Edits to a helical minibinder against cytochrome ubiquinol oxidase subunit II

The starting design was a 75-residue minibinder that laid two helices and their connecting loop against a methionine-rich patch of cytochrome ubiquinol oxidase subunit II from an unclassified Bradyrhizobium. All structures here were computed, and every outcome reflects a model's scoring of the interface rather than a measurement.

Target sequence: MAGTGQPLKIQVVSLDWKWLFIYPDQRIASVNTVTVPVGAPLQFELTSSSVMNAFFIPQLGSMIYTMNGMVTRLQLRADNEGAYRGLSTHFSGDGFPGMLFDVNVVSQLAFADWAKRGAASNQLLNIDSYAKLARQSVGDARTTYRLEDPLLFQAVATQHIPAAPGPSLDREAEVSPRSR

Starting binder: NKEEVLKEIRKMLNELMKYTQKYVFDPKLYKVAHRYLLELYNIFQELRRGGDPKELLRKAKDVKRRAVEYFAKYQ

Helix 1 ran along target M63, Y65, M67 and M70, the loop covered target F56, and helix 2 stretched from target T89 past M52 to N68. Each round was compared with the best design so far, called the reference.

Round 1 made T20→A/L38→A. T20, in helix 1, had rested on target Y65, and L38, in helix 2, on target M52. Predicted affinity was higher, and this became the reference. A20 still met Y65, A38 hardly reached M52, and binder H34 gained a hydrogen bond to target H90. Smaller side chains may have let the helices settle closer, though neither edit was tested alone.

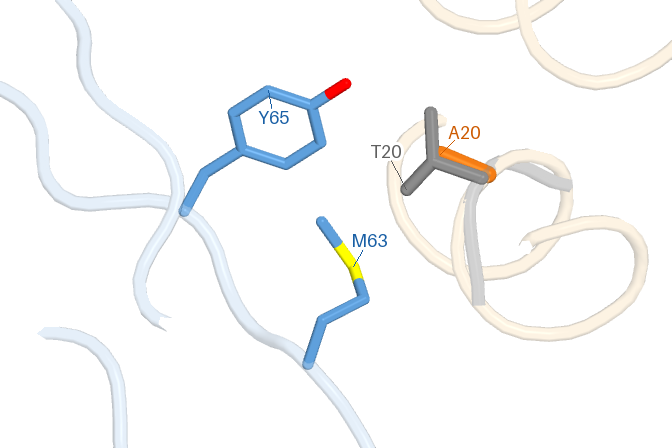
T20→A near target M63 and Y65, with the old side chain gray, the new one orange and target residues blue. Here and below, any dashes link polar atoms that lie close in one sampled model; the discussion ignores those that don't recur across predictions.

Round 2 tried L13→I/H34→Y. L13, in helix 1, had lain against target M67 and M70, while H34, in helix 2, had hydrogen-bonded to target Y65 and H90. The pair was far inferior by the score. I13 kept both methionines, and Y34 reached target M52 and F91 but bonded only to H90. Binder M17 lost target M67 and T72, suggesting that the branched isoleucine or the larger ring displaced helix 1.

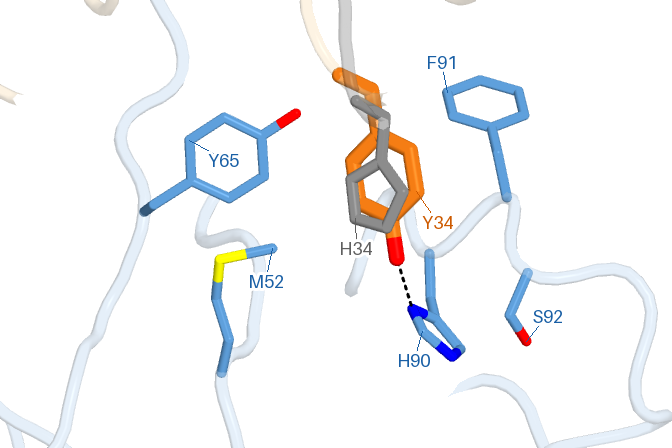
H34→Y among target M52, Y65, H90 and F91.

Round 3 put L13→R at the same contact with target M67 and M70. The model judged binding far less likely and could not place the binder with confidence. Burying a charge among methionines was probably too costly.

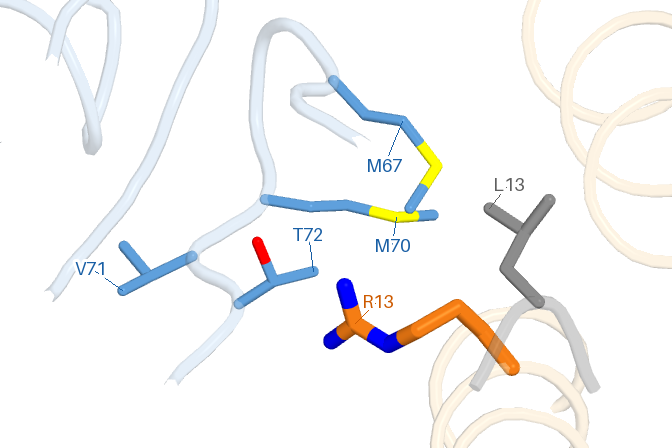
L13→R beside target M67, M70, V71 and T72.

In round 4, L13→F replaced that methionine-facing leucine with an aromatic ring. Predicted affinity was much lower. F13 left target M70 for M52 and Y65, binder R10 lost its hydrogen bond to target G69, and binder M17 again lost M67 and T72. This site apparently required the right shape as well as hydrophobicity.

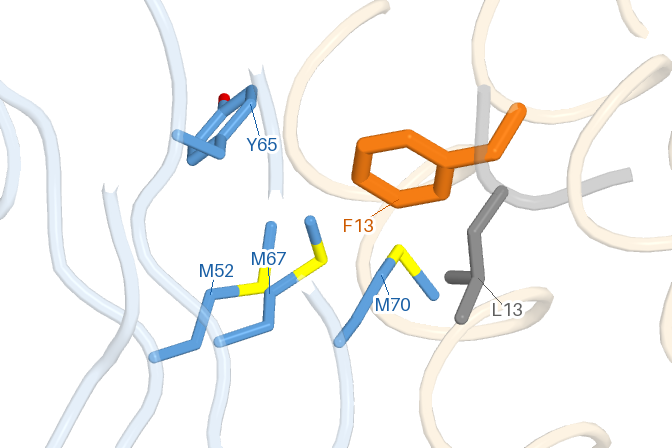
L13→F with target M52, Y65, M67 and M70.

Round 5 combined N14→L/H34→Q. N14, in helix 1, had only grazed target M70 and T72, whereas H34 had bonded to target Y65 and H90. The combination was predicted to be helpful and became the reference. L14 settled against M70, and Q34 kept both hydrogen bonds while adding one to the target T89 backbone. Either the added nonpolar contact or the flexible amide could explain the gain.

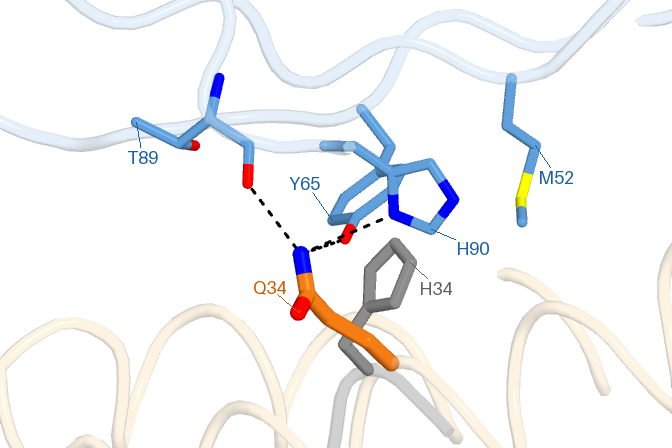
H34→Q with target M52, Y65, T89 and H90.

Round 6 made Y41→I/N42→W in helix 2. Y41 had covered target V51, M52 and M67 and bonded to the backbone of S50 and N68; N42 had no lasting contact. By the model, this design was much less likely to bind, and its placement was uncertain. Isoleucine lacks tyrosine's reach and hydroxyl, a plausible cause, although the bulky tryptophan may also have interfered.

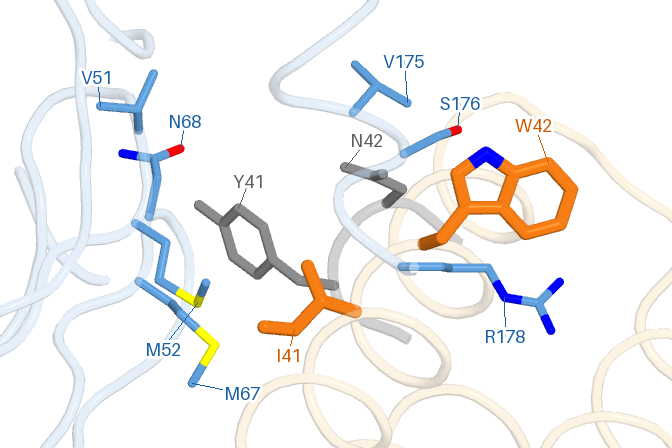
Y41→I/N42→W near target V51, M52, M67 and N68.

Round 7 tested A20→L/E46→R. A20 by then only brushed target M63 and Y65, and E46, in helix 2, had no regular partner. The result was inferior by the score. L20 engaged both target residues and R46 none, but binder M17 lost target T72 and binder Q34 lost target H90. Leucine may have wedged the surfaces apart, though the charge reversal could also have mattered.

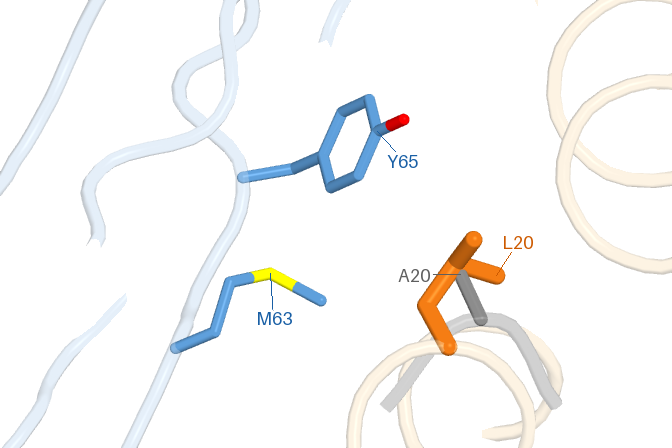
A20→L beside target M63 and Y65.

Round 8 made F25→S, removing a loop ring that had leaned on target F56. The edit was predicted to be harmless, with no clear gain, so the reference stood. S25 made no steady contact, implying that the aromatic pairing had contributed little.

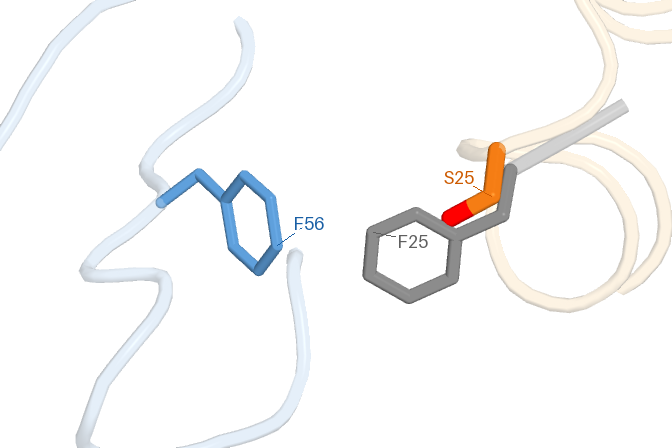
F25→S near target F56.

Round 9 changed its loop neighbor with V24→M, where valine had touched target F56 and M63. This was superior by the score and became the reference. M24 had the same partners, so the contacts alone did not explain the gain. A longer, flexible side chain may have fitted them more snugly.

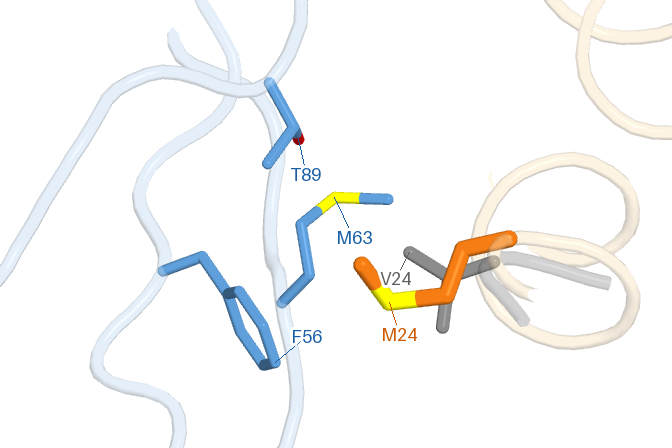
V24→M with target F56, M63 and T89.

Round 10 paired L14→Q/M24→V. L14 had rested on target M70, and M24 on target F56 and M63. Predicted affinity fell. Q14 still met M70, but V24 reached only M63. Undoing the previous gain could account for the drop, leaving glutamine's effect unclear.

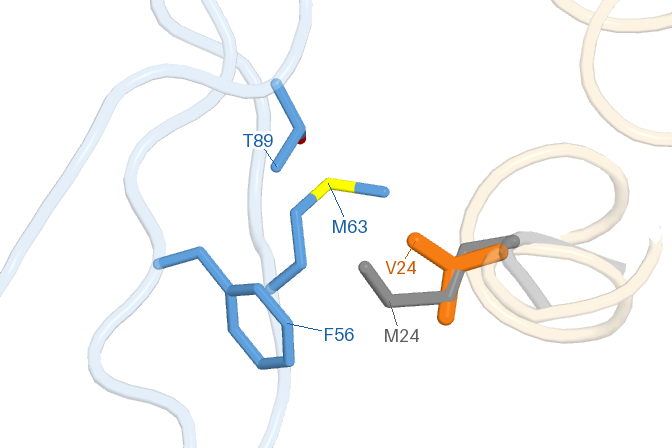
M24→V with target F56, M63 and T89.

Round 11 introduced M17→F/Y30→H. M17, in helix 1, had lain across target I64, Y65 and T72; Y30, in helix 2, had touched target M63 and hydrogen-bonded to T89. The pair was predicted to be very harmful. F17 kept its partners and added target M67, while H30 lost T89 and only skimmed M63 and Y65. Histidine was probably too short, and the rigid phenylalanine may have added strain.

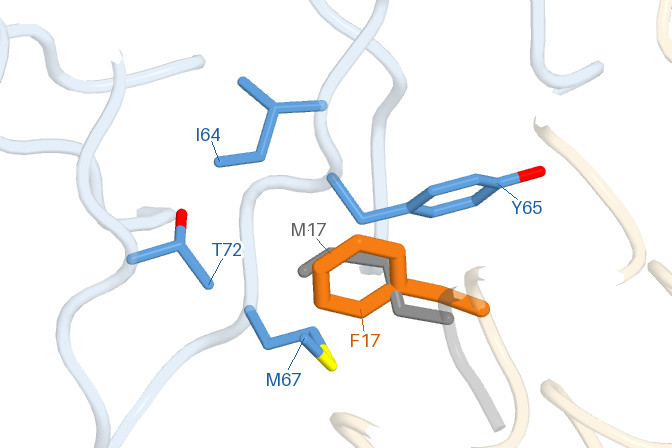
M17→F against target I64, Y65, M67 and T72.

Round 12 made M24→A/F25→R in the loop, where both residues had touched target F56 and M24 had also met M63. Binding was less likely, by the model. A24 scarcely reached M63 and R25 found no stable partner, leaving F56 uncovered. Since serine had been tolerated at 25, losing methionine seemed the likelier cause, though arginine was not tested alone.

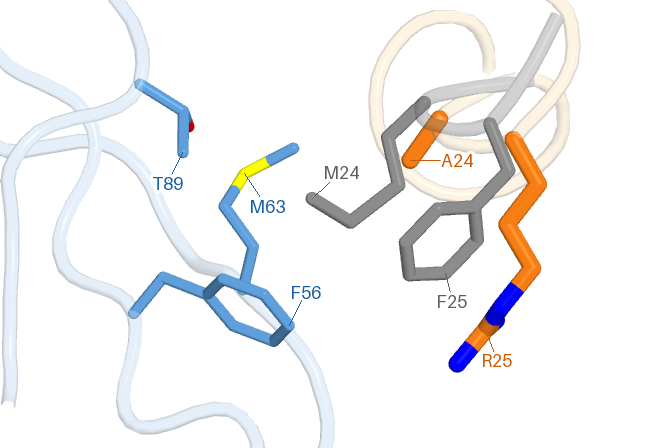
M24→A/F25→R near target F56, M63 and T89.

Round 13 tried R10→M/L13→Y in helix 1. R10 had bonded to the target G69 backbone and touched M70, and L13 had sat on target M67 and M70. The design scored as far inferior, and no reliable bound arrangement emerged. Tyrosine probably fitted as poorly as phenylalanine had, so the cost of losing R10 remained unknown.

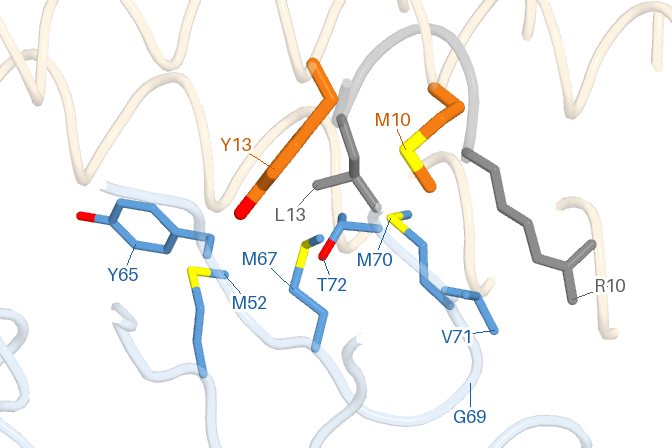
R10→M/L13→Y near target M67, G69, M70 and T72.

Round 14 made Y30→T alone, replacing the ring that had met target M63 and bonded to T89. Predicted affinity was lower. T30 had no consistent target contact, which suggested that a hydroxyl was of little use without tyrosine's length.

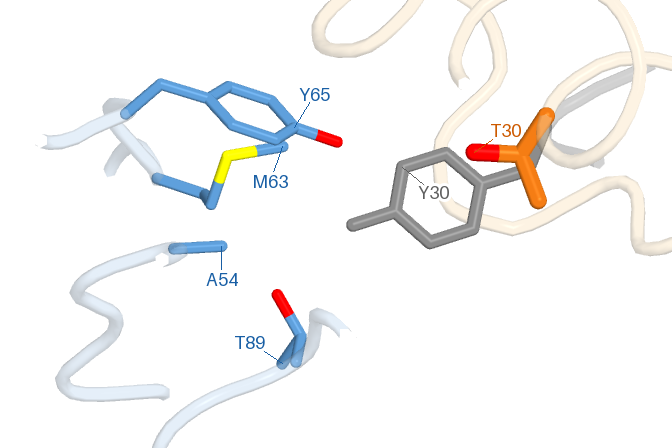
Y30→T with target A54, M63, Y65 and T89.

Round 15 combined Y30→E/R48→K in helix 2. Y30 had bridged target M63 and T89, and R48 had bonded to target Q159. The model predicted serious harm. K48 kept that bond, but E30 lost T89 and binder Q34 lost its bond to target H90. A carboxylate near nonpolar M63 was a plausible culprit, though lysine may have shared the cost.

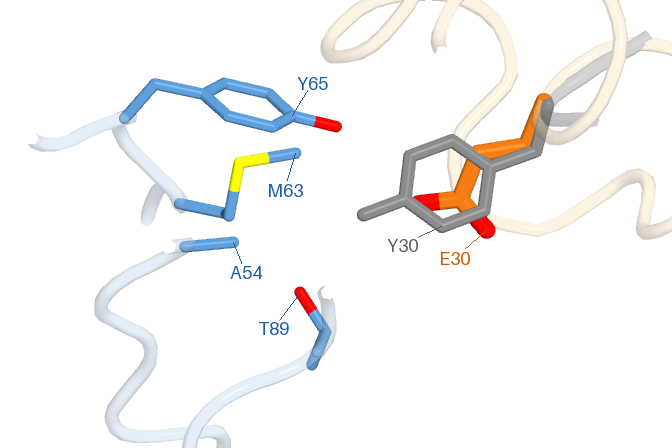
Y30→E with target A54, M63, Y65 and T89.

The best design overall came from round 9 and carried N14→L/T20→A/V24→M/H34→Q/L38→A. Its interface was confidently modelled, and it was far superior to the start by the score.

Final binder: NKEEVLKEIRKMLLELMKYAQKYMFDPKLYKVAQRYLAELYNIFQELRRGGDPKELLRKAKDVKRRAVEYFAKYQ

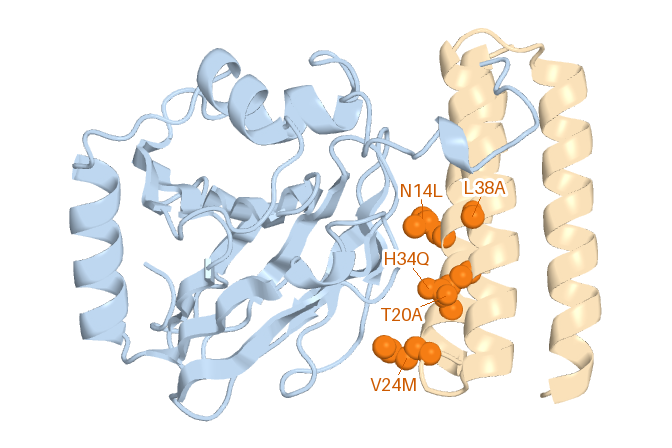
The final complex, with the target pale blue, the binder pale orange and side chains that differ from the start as orange spheres.

The predictions favored closely fitted nonpolar side chains bordered by hydrogen bonds. Single edits supported binder L13 against target M67 and M70, binder M24 over target F56 and M63, and binder Y30 reaching target T89. Paired edits gave weaker support for L14, M17, Q34 and Y41, and for alanine at 20 and 38. Of these, Q34 linked target Y65, T89 and H90, while Y41 combined methionine packing with backbone hydrogen bonds. Binder R10, Q21, L37, F44, Q45 and R48 completed the interface but were never tested individually, and the ring at 25 appeared dispensable. The predictions argued against charge or aromatic bulk at binder position 13 and shorter side chains at 24 and 30, and more tentatively against added bulk at 20 or 34 and loss of the tyrosine at 41.